# A nanobody against the B12-binding domain of methionine synthase

Our target is the B12-binding domain of human methionine synthase: QGTIVLATVKGDVHDIGKNIVGVVLGCNNFRVIDLGVMTPCDKILKAALDHKADIIGLSGLITPSLDEMIFVAKEMERLAIRIPLLIGGATTSKTHTAVKIAPRYSAPVIHVLDASKSVVVCSQLLDENLKDEYFE

We start from this nanobody: EVQLVESGGGLVQPGGSLRLSCAASGFTFSSIAMSWVRQAPGKGLEWVATIGGSGSESDYVDSVKGRFTISRDNAKKSLYLQMNSLRAEDTAVYYCARWDGNENGRIYRGQGTLVTVSS

Structure prediction before any mutation:
Amino acid sequence: QGTIVLATVKGDVHDIGKNIVGVVLGCNNFRVIDLGVMTPCDKILKAALDHKADIIGLSGLITPSLDEMIFVAKEMERLAIRIPLLIGGATTSKTHTAVKIAPRYSAPVIHVLDASKSVVVCSQLLDENLKDEYFE
Amino acid sequence: EVQLVESGGGLVQPGGSLRLSCAASGFTFSSIAMSWVRQAPGKGLEWVATIGGSGSESDYVDSVKGRFTISRDNAKKSLYLQMNSLRAEDTAVYYCARWDGNENGRIYRGQGTLVTVSS
Repeated sequence: QGTIVLATVKGDVHDIGKNIVGVVLGCNNFRVIDLGVMTPCDKILKAALDHKADIIGLSGLITPSLDEMIFVAKEMERLAIRIPLLIGGATTSKTHTAVKIAPRYSAPVIHVLDASKSVVVCSQLLDENLKDEYFE
Repeated sequence: EVQLVESGGGLVQPGGSLRLSCAASGFTFSSIAMSWVRQAPGKGLEWVATIGGSGSESDYVDSVKGRFTISRDNAKKSLYLQMNSLRAEDTAVYYCARWDGNENGRIYRGQGTLVTVSS
């Protein structure tokens, strides 16, 4: 169980993939806060802080969404926010995430293409957080 | 008040077919993506399929692709799941589900309809 903020980034209106991830995570007892589509960076980060999110998930289906995802990661780094990022959507890739997004952000950035894999990734990220909290 | 009522379950032999229905009320059905989820005996919930509000986009868990078809009739506020080539592993209680992200990701679902695939 953990709190995950999901959003489709600014400039993107497609959300069936985000809905599927939300349903899959909800089936597995995650608390999901869905901000909808065309969500600007400041709303994403404010909601994540307000709800004490353990993970932020970003999705997008168009190429400009990749630029917005990079911007969100840069803003999180600038503000010293260390919440893990999940990156998804039809235009994203593991290589693009590793080359364009992850270098901008010092906390985990994980690409998730398959909705079923989102559960495993989220469970592992929360388990790592629990271990750190436990041993501190 | 949101209500989701599933029907159409039953006992069927492997290779058989069933069509599940879900009657929805208490919300603007056509604006909401709808899903089918299922729970096999002793297991957790598994996502099966989702269809967008207009009915133009849909997707399925890999284990049912090519066998199951999700559809909706917005005029009748109804969601459907056509299940063909049923297998024993499809045995489960099937739920019509509405996901509401504003409710902390809770899945609103009905009481479910039992599908048993057995000789």

Residues are numbered sequentially along each chain, not by an antibody scheme. Every structure and outcome here is a computer prediction of binding, not a measurement.

Let's look at the site. A target helix presents Ile16, Asn19, Ile20, Gly22, Val23, Val24, Gly26 and Cys27, and beside it a strand runs from Arg31 to Asp34. The nanobody's CDR2 loop meets the start of the helix, while framework residues Val37, Leu45 and Trp47 lie farther along it. CDR3 touches both helix and strand. Each variant alters the best nanobody so far, which we call the working design, and is compared with it.

## CDR3, between helix and strand

We begin with glycine in place of Ile32 in CDR1, and in CDR3 lysine in place of Trp99 and tyrosine in place of Asn104. Ile32 has no stable contact, Trp99 covers target Asn19, Gly22, Val23, Val32 and Asp34, and Asn104 brushes the strand.

The variant probably ranks worse, so we leave it. Lys99 forms a salt bridge with target Asp34, and Tyr104 meets target His51. However, the lysine sits near the target's positive Lys18 and gives up both valines, which may outweigh those gains.

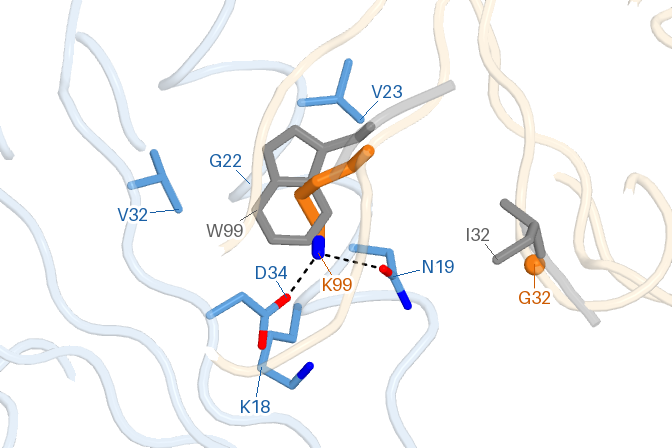
Lysine in place of Trp99 and glycine in place of Ile32, with old side chains gray, new ones orange, and target residues including Lys18 and Asp34 blue. These views use one predicted model apiece and draw its polar contacts as dashes; some don't hold up in repeat predictions, and the text doesn't count them.

Now take aspartate in place of Asn104, which grazes target Arg31, Val32 and Ile33. The ranking hardly moves, and we keep asparagine. The aspartate only skims target Ile33, suggesting that neither side chain contributes much.

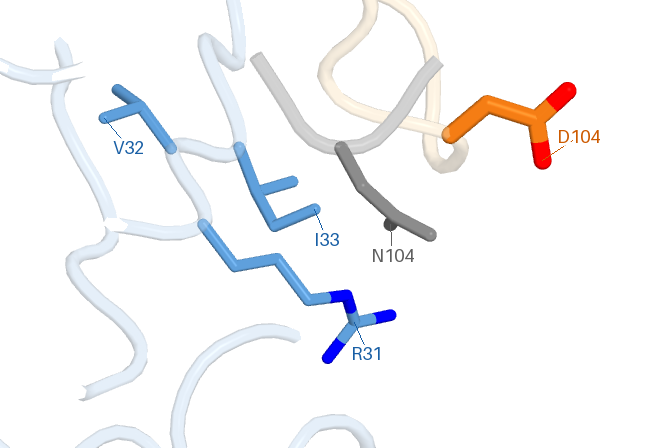
Aspartate in place of Asn104, beside target Arg31, Val32 and Ile33.

Next comes leucine in place of Trp99, whose ring spans helix and strand. This ranks better and becomes the working design. Leucine retains target Asn19, Gly22, Val23 and Asp34, but not Val32. No added contact explains the gain; perhaps a smaller hydrophobic side chain fits this space more easily.

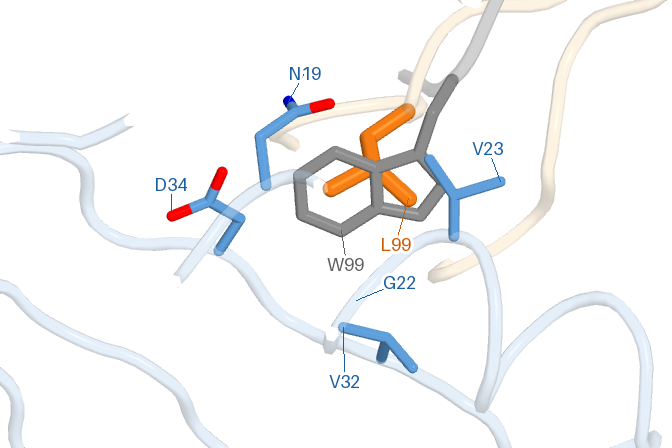
Leucine in place of Trp99, among target Asn19, Gly22, Val23, Val32 and Asp34.

Farther along CDR3, we have tyrosine in place of Asn102, which brushes target Ile33, and leucine in place of Glu103, whose backbone hydrogen-bonds to target Arg31. The result is roughly a tie, and neither is kept. Tyr102 rests against target Ile33 and Leu35 while Leu103 has no lasting contact, so gain and loss may cancel.

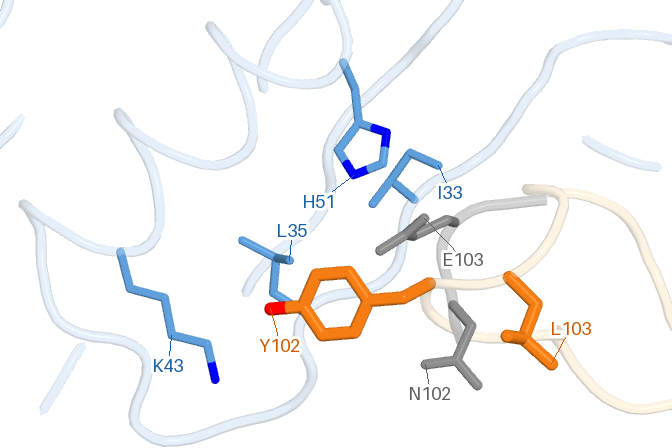
Tyrosine in place of Asn102 and leucine in place of Glu103, with target Ile33, Leu35, Lys43 and His51.

## CDR2 and the flanks of CDR3

Consider asparagine in place of Gly52, a CDR2 residue just within reach of target Ile16. It scores below the working design. Asparagine makes the same faint contact, while binder Leu99 loses target Asn19 and Asp34. The added side chain may shift how the nanobody sits.

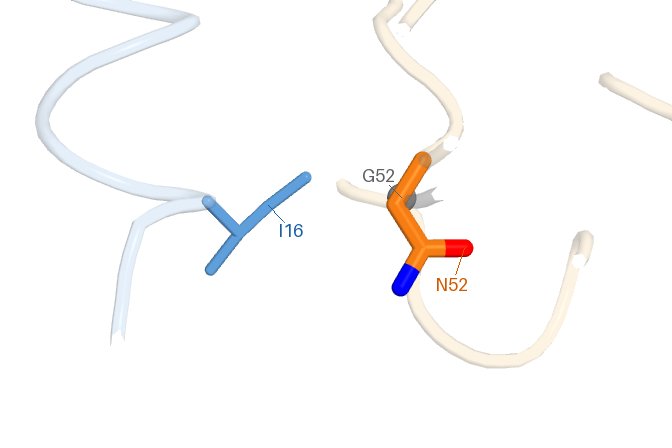
Asparagine in place of Gly52, next to target Ile16.

The next variant pairs asparagine in place of Gly52 with serine in place of Asp100, a CDR3 residue with no steady partner. Together they rank better, and both carry forward.

Ser100 only grazes target Val32, but binder Gly101 gains a backbone hydrogen bond with target Asp34, and Asn102 settles against target Ile33. Since Asn52 alone ranks worse, the serine makes the difference here. Removing a negative charge plausibly lets the loop approach the target's acidic Asp34.

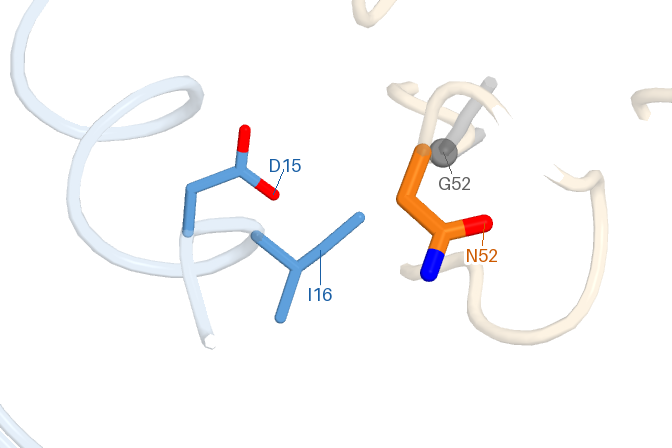
Asparagine in place of Gly52, with target Asp15 and Ile16.

What about aspartate in place of Asn52, which lightly touches target Asp15 and Ile16? It ranks about level, so asparagine stays. The contacts remain faint, perhaps too faint for the new charge to matter.

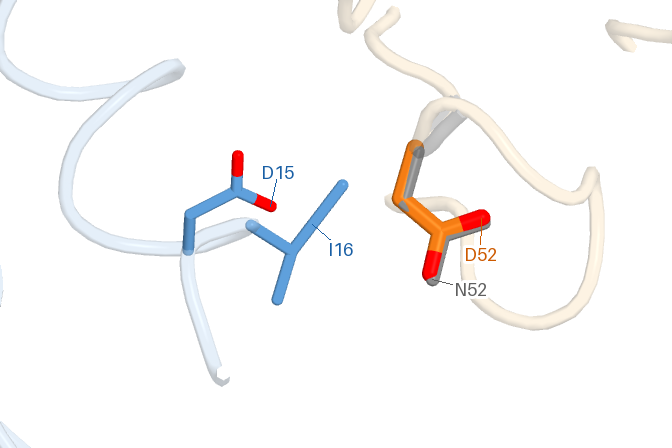
Aspartate in place of Asn52, near target Asp15 and Ile16.

Now we combine aspartate in place of Ser30 in CDR1 with lysine in place of Arg106 and leucine in place of Ile107 in CDR3. Of the old residues, only Ile107 holds the target, at Val23 and Gly26.

This scores slightly above the working design, and we adopt all three. Leu107 lies against target Val23 alone, and the other two still lack stable contacts. Leucine's shape may suit the helix, but we cannot separate the contributions.

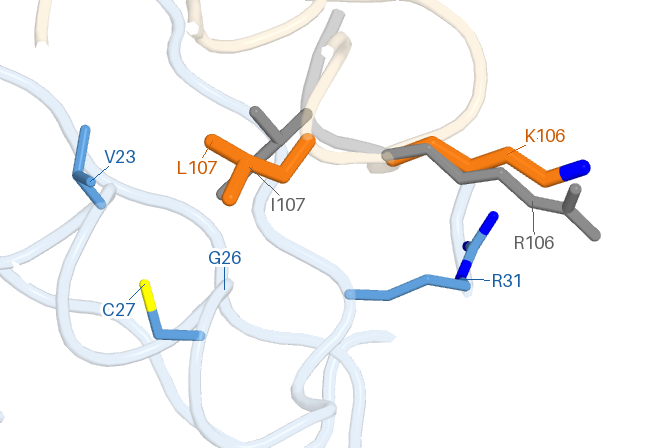
Leucine in place of Ile107 and lysine in place of Arg106, with target Val23, Gly26, Cys27 and Arg31.

Back in CDR2, we put methionine in place of Glu57, which leans on target Ile16. The rank is essentially unchanged, and glutamate remains. Methionine scarcely reaches that isoleucine, so its hydrophobic character seems to buy little. Binder Asn102 and Asn104 lose backbone hydrogen bonds to the strand without evident cost.

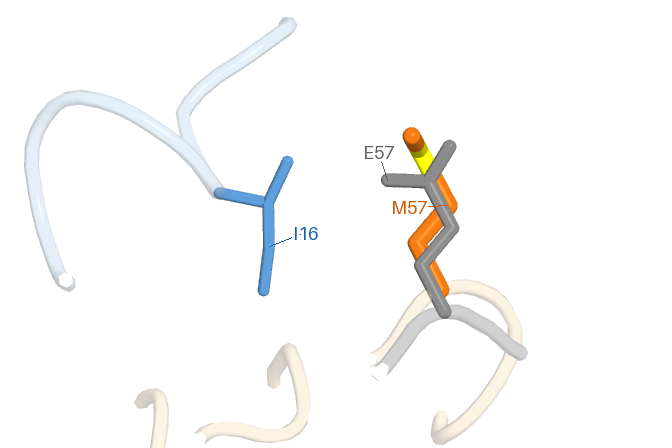
Methionine in place of Glu57, beside target Ile16.

## The loops along the strand and helix face

Take serine in place of Gly101 with isoleucine in place of Leu107. The glycine bonds backbone to backbone with target Asp34, and the leucine covers target Val23.

This pair ranks far worse. Binder positions 101 and 102 both lose their backbone bonds to target Asp34, and Ile107 merely skims target Gly26 and Cys27. Glycine may permit a loop shape that serine disfavors, although the isoleucine could share the blame.

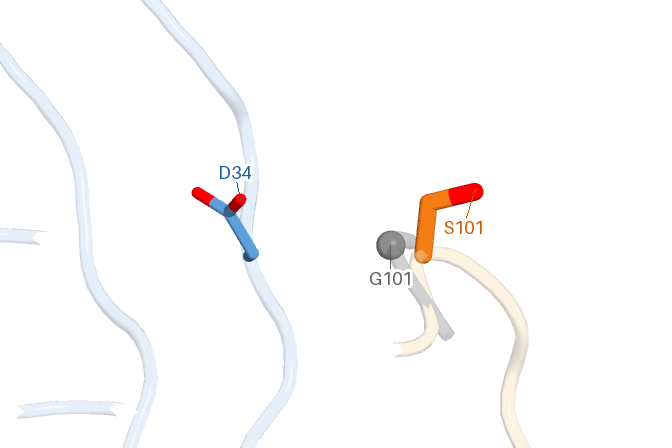
Serine in place of Gly101, at target Asp34.

Next we have glycine in place of Ile32, aspartate in place of Ser100 and isoleucine in place of Leu107. Binder Ile32 has no regular partner, Ser100 brushes target Val32, and Leu107 rests on target Val23.

The variant scores far below the working design. Ile107 reaches target Val23 and Gly26, but Gly32 and Asp100 make no stable contact, and Leu99 loses target Val23 and Asp34. The returning charge may displace CDR3, and the glycine may loosen CDR1.

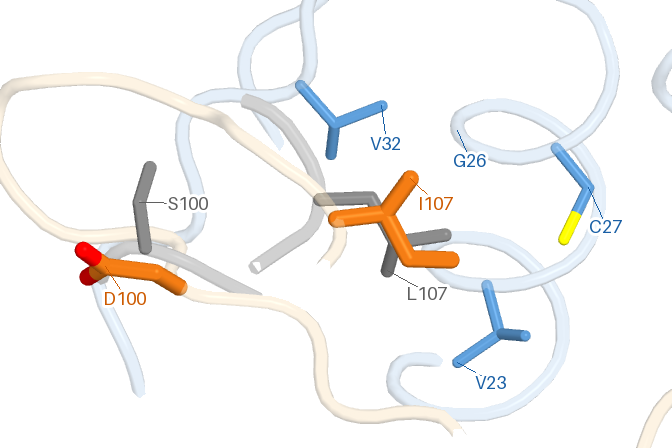
Isoleucine in place of Leu107 and aspartate in place of Ser100, with target Val23, Gly26, Cys27 and Val32.

In CDR2, try leucine in place of Asp59, which sits against target Ile20. The two designs rank about equally, and we retain aspartate. Leucine adds target Ile16, but binder Asn102 loses its backbone bond to target Asp34, possibly offsetting the extra packing.

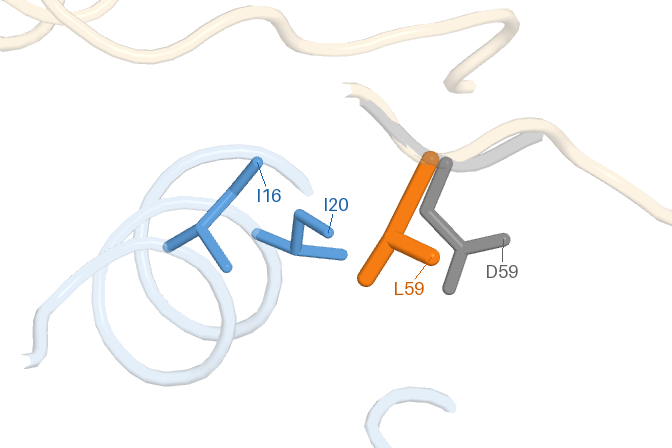
Leucine in place of Asp59, with target Ile16 and Ile20.

Here is aspartate in place of Ile51, a CDR2 residue grazing target Ile16, together with tryptophan in place of Leu107, our contact to target Val23. The combination ranks worse.

Asp51 has no steady contact. Trp107 lies over target Gly26 and Cys27, and binder Asn52 gains hydrogen bonds, yet Leu99 and Gly101 lose their hold on the strand. The bulky ring may push CDR3 aside, or the new charge may disturb the nanobody's own packing.

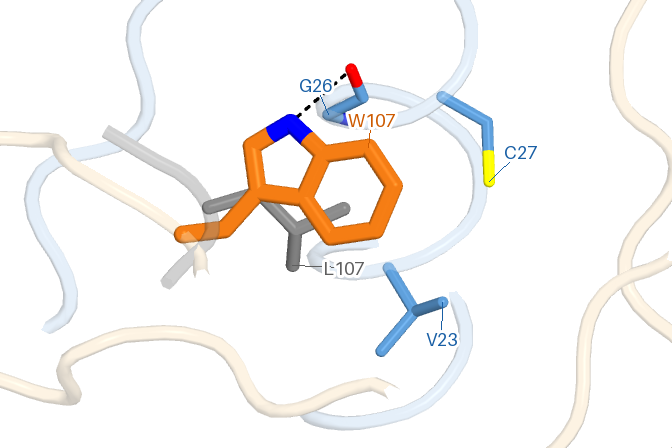
Tryptophan in place of Leu107, near target Val23, Gly26 and Cys27.

Now put arginine in place of Glu57, reversing the charge beside target Ile16. We see no real change in rank, and leave it behind. Arginine packs there too, though binder Asn102 loses its backbone bond. Charge at position 57 appears to matter little.

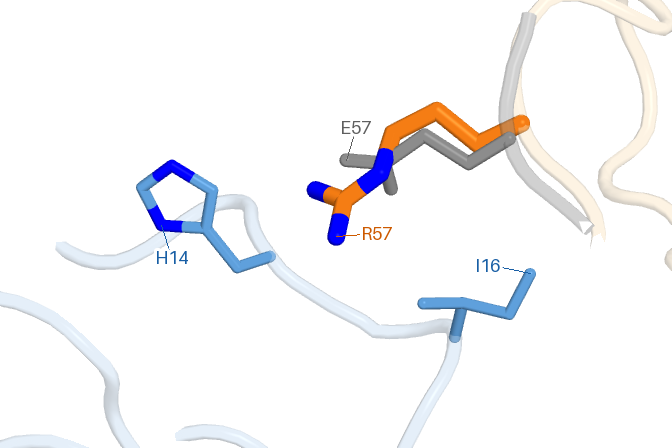
Arginine in place of Glu57, with target His14 and Ile16.

Suppose we put aspartate in place of each of Ser100, Asn102 and Asn104. Ser100 skims target Val32; Asn102 engages target Ile33, Asp34, Leu35 and His51; and the Asn104 backbone bonds to target Arg31.

This scores below the working design. Asp104 keeps its bond, but Asp102 only brushes target Ile33, Asp100 has no firm contact, and Leu99 and Gly101 let go of target Asp34. An acidic loop may be repelled there, though aspartate at 104 alone is neutral in the starting design.

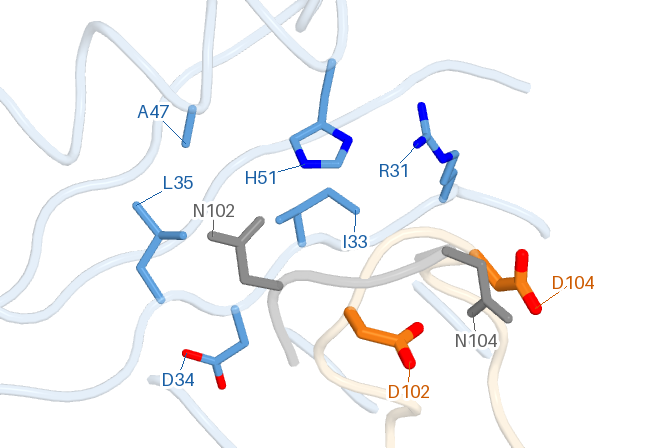
Aspartate in place of Asn102 and Asn104, with target residues including Arg31, Ile33, Asp34 and His51.

Then comes tryptophan in place of Ser58, which lacks a stable contact in CDR2, with isoleucine in place of Ser100, which grazes target Val32. The pair ranks worse. Trp58 hardly reaches target Ile16, Ile100 finds no partner, and Gly101 loses its strand bond. Isoleucine is uncharged, so if position 100 is responsible, serine's size or polarity may matter as well as its neutrality.

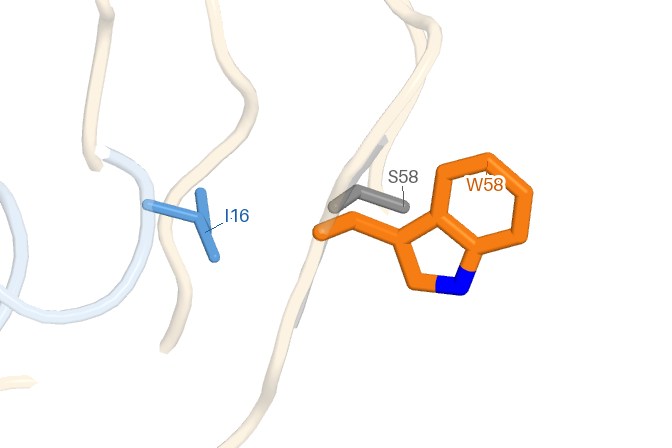
Tryptophan in place of Ser58, near target Ile16.

Consider valine in place of Thr50, the CDR2 residue against target Ile16 and Ile20. Exchanging this hydroxyl for a methyl ranks worse. Valine keeps both contacts, so local packing does not explain it. Binder Leu99, Gly101 and Asn102 all lose contacts with target Asp34, hinting that threonine helps position the wider interface.

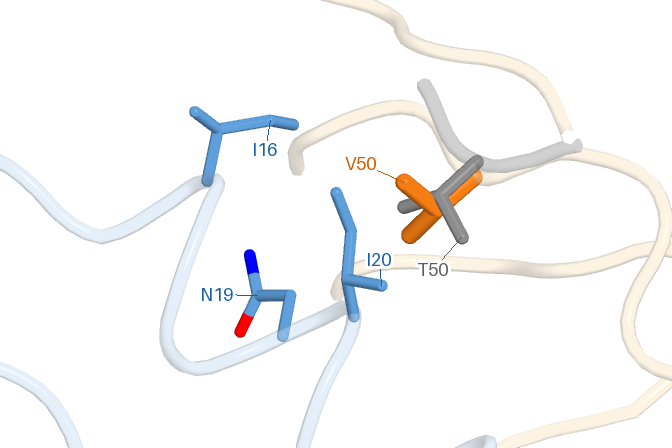
Valine in place of Thr50, with target Ile16, Asn19 and Ile20.

Returning to CDR3, we put histidine in place of Gly105, whose backbone pairs with that of target Val32. It scores below the working design. Histidine leans on target Arg31, but the backbone bond disappears, as does that of binder Gly101. A side chain here probably disrupts the loop's alignment with the strand.

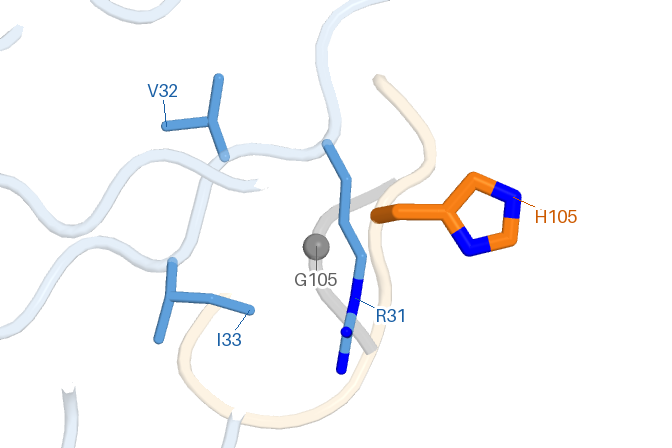
Histidine in place of Gly105, beside target Arg31, Val32 and Ile33.

Now take leucine in place of Asn52, which brushes target Ile16, and lysine in place of Leu99, which contacts target Gly22, Val23, Val32 and Asp34. The variant ranks far worse.

Leu52 meets target Asp15 and Ile16. Lys99 hydrogen-bonds to target Asn19 and forms a salt bridge with Asp34, but abandons both valines, while binder Asn102 loses its strand contacts. Neither lysine variant isolates that substitution, but both suggest that a salt bridge poorly replaces hydrophobic packing here.

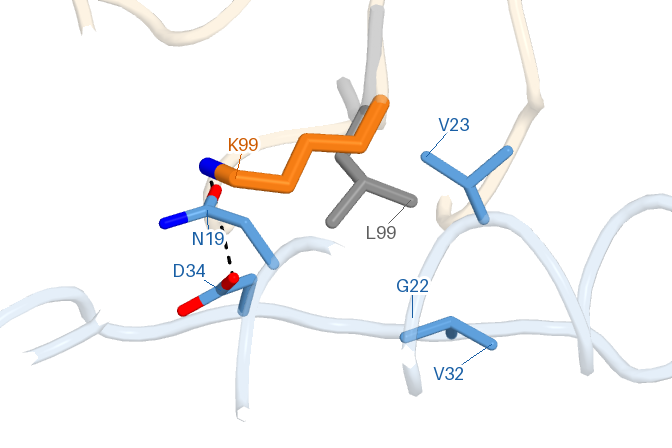
Lysine in place of Leu99, among target Asn19, Gly22, Val23, Val32 and Asp34.

## The whole interface

The best design overall is the working design carrying Asp30, Asn52, Leu99, Ser100, Lys106 and Leu107: EVQLVESGGGLVQPGGSLRLSCAASGFTFDSIAMSWVRQAPGKGLEWVATINGSGSESDYVDSVKGRFTISRDNAKKSLYLQMNSLRAEDTAVYYCARLSGNENGKLYRGQGTLVTVSS

It ranks far better than the starting nanobody, and its interface is predicted with confidence.

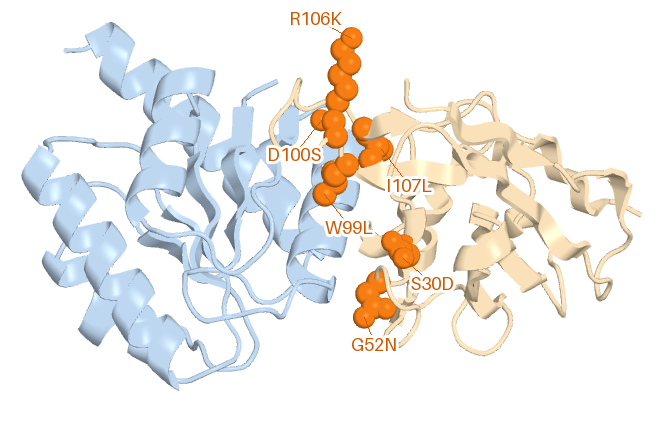
The final complex, with the target pale blue, the binder pale orange and side chains that differ from the start as orange spheres.

So what does this target want? Along its helix, the predictions favor a largely hydrophobic cover from binder Val37, Leu45, Trp47 and Leu107, though the three framework residues are never varied. At position 50 they prefer threonine to valine. Between helix and strand, they favor the moderate hydrophobic bulk of leucine at 99 over tryptophan.

Along the strand, they favor backbone hydrogen bonds to target Val32 and Asp34, with glycine at binder positions 101 and 105 and a small, neutral serine at 100. Asn102 adds packing, though its backbone bond seems dispensable. Positions 57 and 59 tolerate quite different side chains.

For predicted binding, the things to avoid are side chains on those two glycines, an acidic cluster in CDR3, lysine at 99 and perhaps a large ring at 107, remembering that most of these warnings come from combined substitutions. Above all, the predictions favor keeping CDR3 seated against the strand over adding contacts elsewhere.